The binder covers a largely helical surface of an RNA methyltransferase from Alphaproteobacteria, where nonpolar side chains lie among polar ones and a loop runs along one edge.

Target sequence: MRGYFGIGVERISKIMNIGSLFRSAHAFGASFIFTIGANYTFREGQKSDTSHALEHIPFYSFPDASSFSLPKGCNLVAVELLDGALDLPNFYHPQQAAYILGPERGQLSKELLDRCDYNIKIPTKFCINLGIAGSIVMYDRLQSHNKLARHQDRSLKKQGNTLLSKTKQGLPDNKDVLRNNPTID

Starting binder, a 94-residue minibinder: SKEKKKELKEVIKQGKKDLKVAIKEFKKLMGDDKDLKKLLKLLKKVLKNVTEKTLEKALMQLIKVAGVDNKKLQDIILKMHAIIIRIYMKMIQQ

Here is the predicted structure of the unmutated complex.
Amino acid sequence: MRGYFGIGVERISKIMNIGSLFRSAHAFGASFIFTIGANYTFREGQKSDTSHALEHIPFYSFPDASSFSLPKGCNLVAVELLDGALDLPNFYHPQQAAYILGPERGQLSKELLDRCDYNIKIPTKFCINLGIAGSIVMYDRLQSHNKLARHQDRSLKKQGNTLLSKTKQGLPDNKDVLRNNPTID
Amino acid sequence: SKEKKKELKEVIKQGKKDLKVAIKEFKKLMGDDKDLKKLLKLLKKVLKNVTEKTLEKALMQLIKVAGVDNKKLQDIILKMHAIIIRIYMKMIQQ
Repeated sequence: MRGYFGIGVERISKIMNIGSLFRSAHAFGASFIFTIGANYTFREGQKSDTSHALEHIPFYSFPDASSFSLPKGCNLVAVELLDGALDLPNFYHPQQAAYILGPERGQLSKELLDRCDYNIKIPTKFCINLGIAGSIVMYDRLQSHNKLARHQDRSLKKQGNTLLSKTKQGLPDNKDVLRNNPTID
Repeated sequence: SKEKKKELKEVIKQGKKDLKVAIKEFKKLMGDDKDLKKLLKLLKKVLKNVTEKTLEKALMQLIKVAGVDNKKLQDIILKMHAIIIRIYMKMIQQ
């Protein structure tokens, strides 16, 4: 089925980083972009910014993590260099996902991290540029969908109905679905 | 490790081959746009010397130009983006 994704940043402090990230989001086919707890009025920065991305996809601004909400069925995926986070190359991207990146200096808030369905990391020794991190995640999502499509015949033959759905029966309301890099037997 | 260094060398070699092919197509489509000319210059620097710094500079420029309106040009920019990301990811995992 038709998946979608959004990408956003918590506590952005530099308008230029938003523009670069959002141009990448548009190019990679994101359905929406968002901010949480921005330090300034994004609309004022947007008026001085000539970015075309905001003409093509919706933008949502949330004052803080407690006001943040997602469409029903959309998984929140933290991108943070944390111990215990799944390595991005091994991550099975949800069909409906919102990727959230932290500020360039500091981490995602604990409140927001506690609400994330998955935590993934780009396996690096140190933090990388916000726009580069975002583009790597979105590229990996795009490549994962292409790999899945190419291997669909093999997966369907091996899968049967029980393999793929062992923890998620059919299309029901699954609350215990494995969301990070599940081993599909 | 010696095995990781060998893998990195192979990824760089294949990535440079793929990038050379993609640059040929890009040059046909890029026109006289100042930002796209800068991208070409940075991609050529990657071909000359593959380092974290040359890759990051190319990635930043790829991000800057990602919103072009021409579909064929956008597709080749995304392809070059992918090539650079593949090399970069392998390098930073060393």

One target helix presents Ser20, Arg23, Ala27 and Phe28, another presents Ile132, Ser135, Ile136 and Tyr139, and the loop includes Pro123 to Asn129. The binder meets them with its third and fourth helices. All structures and effects on binding described here are computed, reflecting how a structure prediction rates the interface, and none is measured. Each mutant is compared with the template, the best design so far, beginning with the starting binder.

## Mutant 1: helices 3 and 4

I63F/K64E/A66L/Q93T is a poorer predicted binder. In the template, Ile63 nestles against the target's Ser20, Gly131, Ile132 and Ser135, Lys64 makes a backbone hydrogen bond with Arg23, Ala66 grazes the same target helix, and Gln93 meets Pro123. The mutant cannot be placed reliably. Larger side chains at 63 and 66 may crowd the interface, but no swap can be singled out.

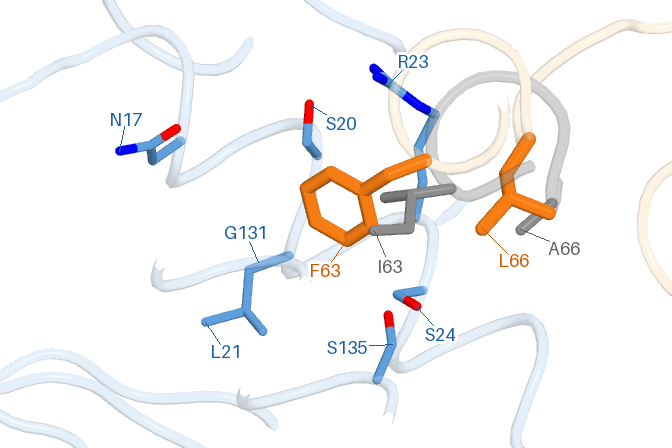
I63F and A66L near the target's Ser20, Arg23, Ser24 and Ser135, with old side chains gray, new ones orange and target residues blue. Only one of the repeated predictions is pictured each time, with dashes for its possible hydrogen bonds; a bond that most other predictions lack is treated as absent in the text.

## Mutant 2: position 76

I76V leaves predicted binding essentially unchanged. Neither side chain at this helix 4 position keeps a contact with the target, which probably explains why removing a methyl group matters little. Nearby, binder Leu78 loses touch with the target's Ala27. The template stays.

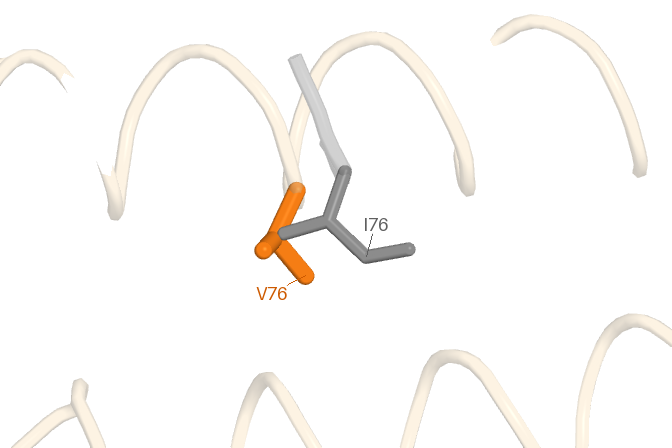
I76V, with no target residue near enough to be drawn.

## Mutant 3: along helix 4

Q74K/A82V/Y88T/M89Q is computed to be unfavorable. Before the swaps, Gln74 skims the target's Ala27, Ala82 rests on Tyr139, Tyr88 covers Ile132 and Ile136, and Met89 touches Ile122 and Ile136. Afterward the binder's position is uncertain. Threonine and glutamine offer those isoleucines less nonpolar surface, a plausible cost that cannot be separated from the other swaps.

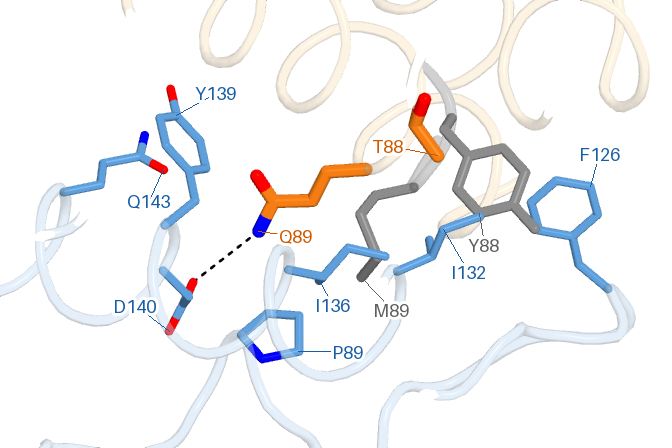
M89Q and Y88T near the target's Ile132, Ile136 and Tyr139.

## Mutant 4: position 74

Q74F gives a predicted loss. Gln74 only brushes the target's Ala27, and the phenylalanine mutant has no dependable placement. So light a contact does not explain the result.

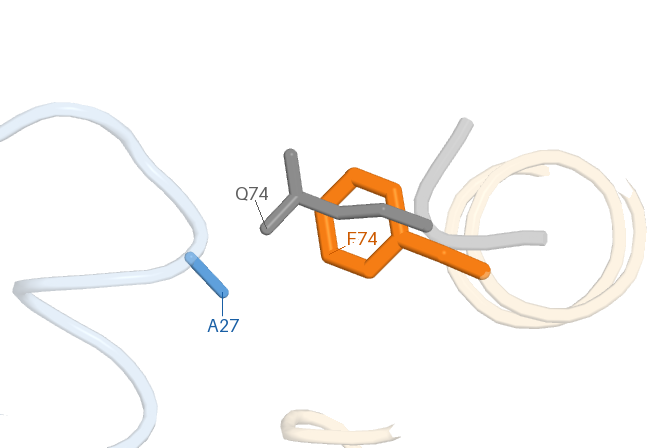
Q74F beside the target's Ala27.

## Mutant 5: both contact helices

E52V/L59M/I85Y/M89L ranks far worse, and its position on the target is unresolved. Binder Glu52 lies at the fringe, by the target's Phe126, but the other swaps alter nonpolar contacts: Leu59 with Ile132, Ile85 with Ile136 and Tyr139, and Met89 with Ile122 and Ile136. Tyrosine at 85 adds the most bulk, though this mutant cannot assign blame.

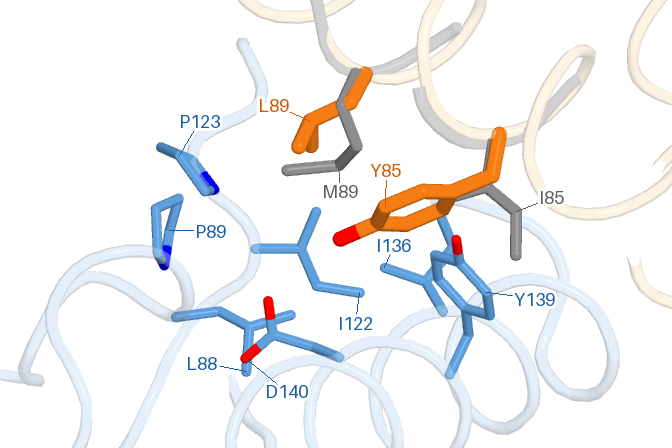
I85Y and M89L near the target's Ile122, Ile136 and Tyr139.

## Mutant 6: position 85

I85F causes a large predicted loss. Ile85 sits against the target's Ile136 and Tyr139, whereas the mutant finds no convincing arrangement. Both side chains are hydrophobic, so shape is the likelier problem: a rigid ring may not fit where a branched aliphatic chain does.

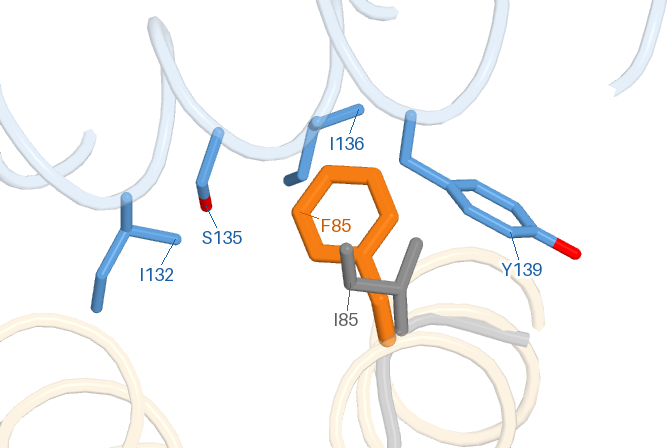
I85F laid onto the template's pose, near the target's Ile132, Ser135, Ile136 and Tyr139.

## Mutant 7: the loop and helix 4

G67E/H81M/A82H/M89P is a far better predicted binder. Gly67, in the loop after helix 3, has no lasting target contact. Glu67 lies against the target's Arg23 and His52, forms a salt bridge with Arg23 and hydrogen bonds to His26. A carboxylate suits this basic, polar corner.

On helix 4, Met81 keeps the contact His81 has with the target's Phe28, and His82 reaches both Phe28 and Tyr139, where alanine meets only Tyr139. Pro89 retains Ile136 but gives up Ile122. Binder Arg86 now leans on Tyr139, while Glu56, Ile63 and Leu78 lose contact with Ile132, Gly131 and Phe28, respectively. The glutamate is an attractive explanation, but the credit belongs to the set. All four swaps enter the template.

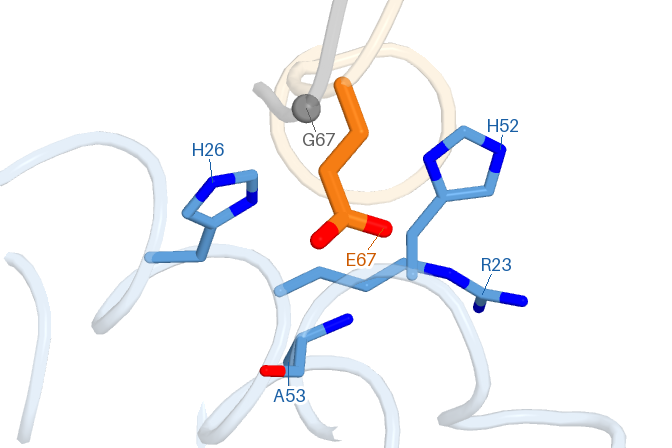
G67E among the target's Arg23, His26, His52 and Ala53.

## Mutant 8: position 63

With I63Q, predicted binding is sharply reduced. Ile63 bridges the target's Ser20 and Ile132. Gln63 keeps Ile132 but leaves Ser20 for Ile128 and Asn129, hydrogen bonding to the Asn129 backbone as the binder adopts a different pose. The new bond apparently cannot make up for the lost nonpolar fit between the target helices.

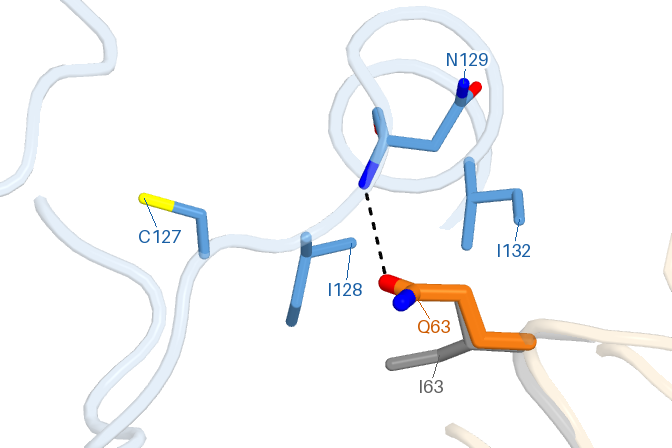
I63Q, with the old binder laid onto the new pose, near the target's Ile128, Asn129 and Ile132.

## Mutant 9: position 85

I85L is computed to be favorable. Leucine preserves isoleucine's contacts with the target's Ser135, Ile136 and Tyr139 and adds Phe28. Elsewhere, binder Tyr88 picks up Ile136 and Ile92 picks up Ile128. Leucine has the same volume but branches farther from the backbone, which may let it span both target helices without an aromatic ring's bulk. The swap is carried forward.

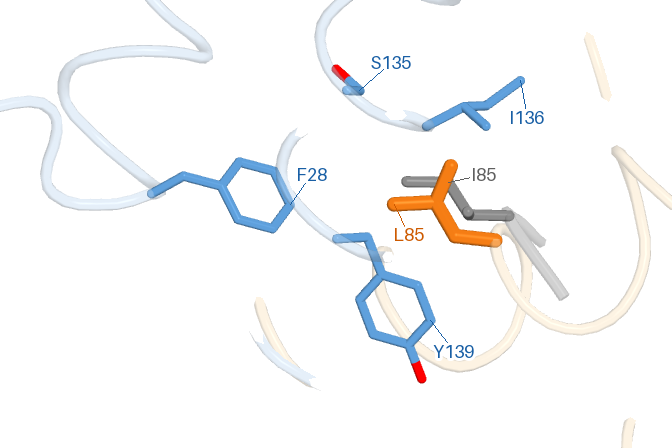
I85L among the target's Phe28, Ser135, Ile136 and Tyr139.

## Mutant 10: the interface edges

E56S/E67R/I92M/Q94L is computed to be strongly unfavorable, with no trustworthy model of the complex. In the template, binder Glu56 grazes the target's Ile132, Glu67 engages Arg23 and His26, Ile92 meets Thr124 and Ile128, and Gln94 meets Thr124 and Lys125. Placing a positive charge beside Arg23 could be repulsive, although the other swaps may contribute.

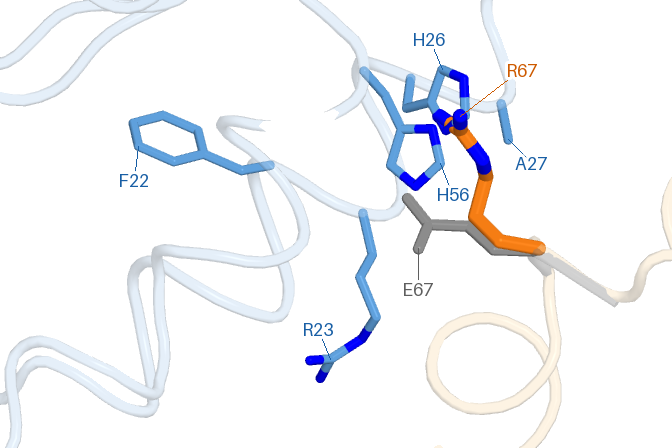
E67R laid onto the template's pose, near the target's Arg23, His26 and Ala27.

## Mutant 11: position 63

I63Q, now in the template carrying Leu85, ranks far worse. Isoleucine again spans the target's Ser20 and Ile132, and this time the glutamine mutant cannot be positioned with any certainty. The same result in two backgrounds suggests that a polar amide is ill suited here.

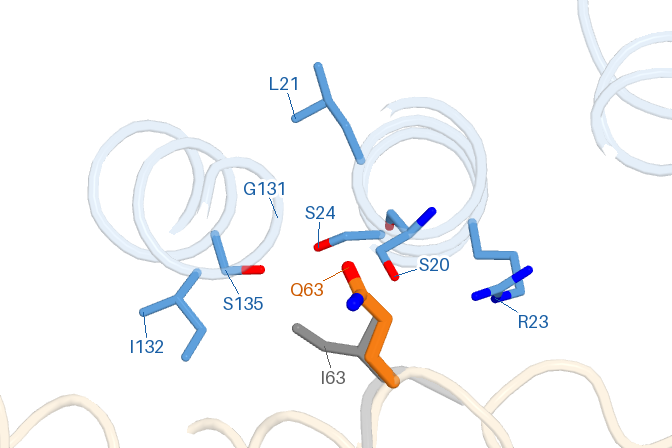
I63Q laid onto the template's pose, near the target's Ser20, Arg23, Ile132 and Ser135.

## Mutant 12: position 66

A66V brings a predicted gain. Alanine on helix 3 scarcely reaches the target's Ala27, while valine settles against both Ala27 and Arg23. Its extra methyl groups probably fill a small gap. The larger leucine appears only among the swaps of mutant 1, so the size limit is uncertain. Val66 joins the template.

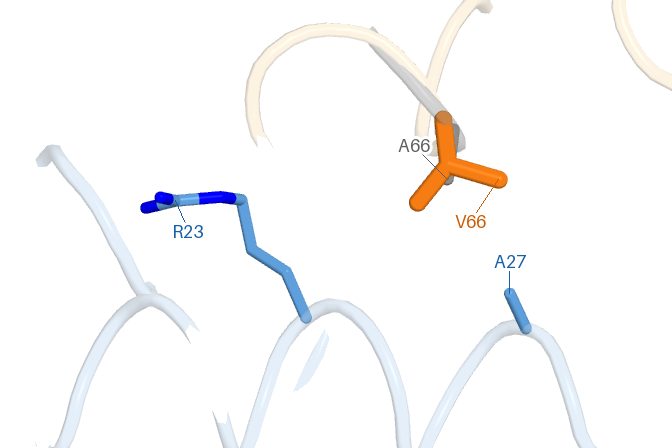
A66V beside the target's Arg23 and Ala27.

## Mutant 13: position 85

L85F is a much poorer predicted binder. Phenylalanine still touches the target's Ser135, Ile136 and Tyr139, but misses Phe28. Farther away, binder Ile63 loses its backbone hydrogen bond with Arg23, and Glu67 loses both His52 and its bond to the Ala53 backbone. The ring seems to disturb the seating of the binder as a whole, consistent with mutant 6.

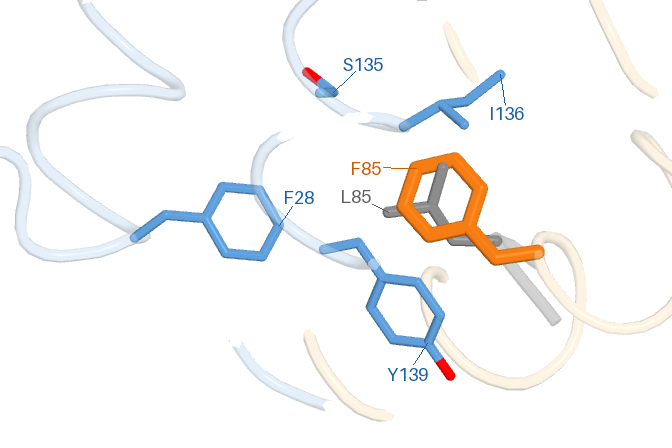
L85F among the target's Phe28, Ser135, Ile136 and Tyr139.

## Mutant 14: position 66

V66P greatly reduces predicted binding. Where valine rests on the target's Arg23 and Ala27, proline only brushes Arg23. Neighboring Glu67 loses its packing with Arg23 and His52 and its bond to the Ala53 backbone, although Ile63 gains Gly131. Proline lacks an amide hydrogen and restricts the backbone, so it may distort the end of helix 3 and displace the loop.

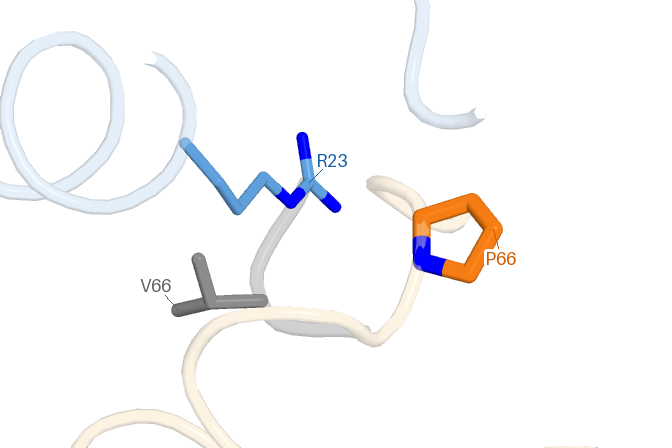
V66P, with the old binder laid onto the new pose, beside the target's Arg23.

## Mutant 15: position 86

For R86L, the predicted loss is large. Arg86 on helix 4 lies against the target's Tyr139, which the shorter leucine hardly reaches, and binder Ile63 loses its backbone hydrogen bond with Arg23. Arginine's length and flat, charged tip probably suit the tyrosine ring better than a compact hydrophobic group does.

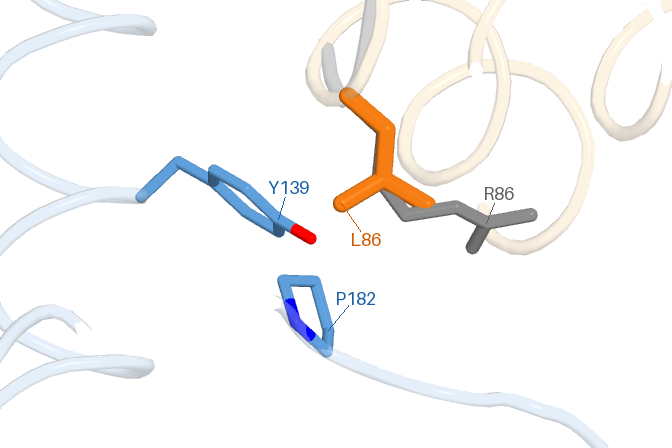
R86L, with the old binder laid onto the new pose, near the target's Tyr139 and Pro182.

## Mutant 16: both contact helices

E52R/I63T/R86L/I92L ranks far worse and yields no credible placement. In the template, binder Glu52 forms a salt bridge with the target's Lys125 and touches Phe126. Ile63 contacts Ser20, Arg23 and Ile132, and Arg86 meets Tyr139. Ile92 lies along Thr124, Phe126 and Ile128, pairing its backbone with that of Lys125. R86L is costly alone and could suffice, so the effects of the charge reversal and the other swaps remain unknown.

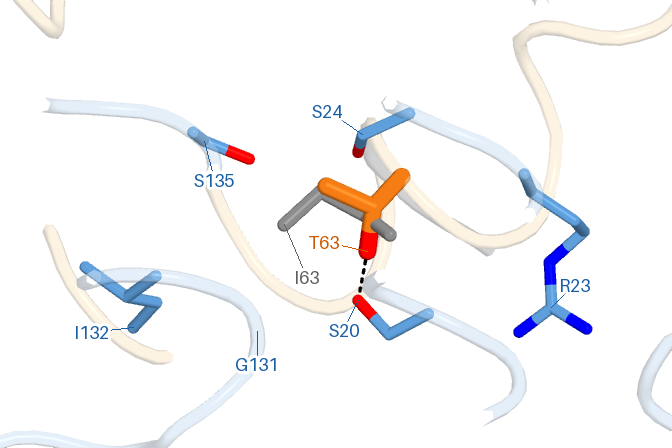
I63T near the target's Ser20, Arg23, Ile132 and Ser135.

## The resulting design

The best design is mutant 12, which carries A66V/G67E/H81M/A82H/I85L/M89P. It ranks far better than the starting binder, and its interface is predicted with confidence.

Final sequence: SKEKKKELKEVIKQGKKDLKVAIKEFKKLMGDDKDLKKLLKLLKKVLKNVTEKTLEKALMQLIKVVEVDNKKLQDIILKMMHIILRIYPKMIQQ

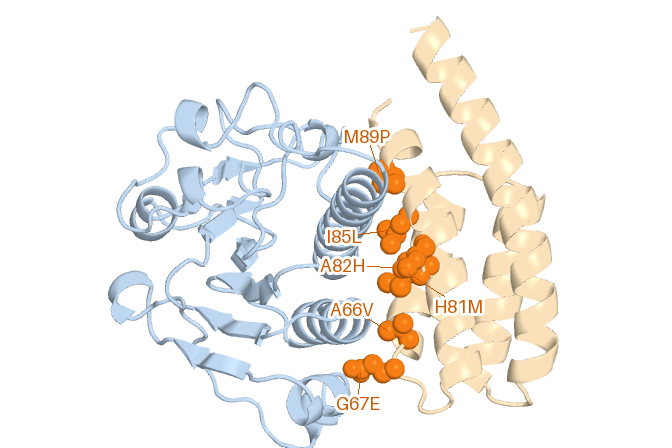
The final complex, with the target pale blue, the binder pale orange and side chains that differ from the start as orange spheres.

The predictions favor a nonpolar center with closely matched shapes. Binder position 85 does best with leucine, touching the target's Phe28, Ser135, Ile136 and Tyr139. Position 63 favors isoleucine between Ser20 and Ile132, and position 66 favors a compact valine against Arg23 and Ala27. Leu59, Met60, Met81, His82, Tyr88 and Pro89 complete this surface, though none is tested alone.

Around that center, the predictions favor the long Arg86 against the target's Tyr139. They also support, less directly, an acidic residue at 67 facing Arg23 and His26. Along the target's loop, the best design pairs Glu52 with Lys125 and lays Ile92 and Gln93 against the stretch from Pro123 to Ile128.

The clearest choices to avoid, by these predictions, are phenylalanine at 85 or 74, glutamine at 63, proline at 66 and leucine at 86. Charge reversals at 52 and 67 are suspect, but appear only alongside other swaps.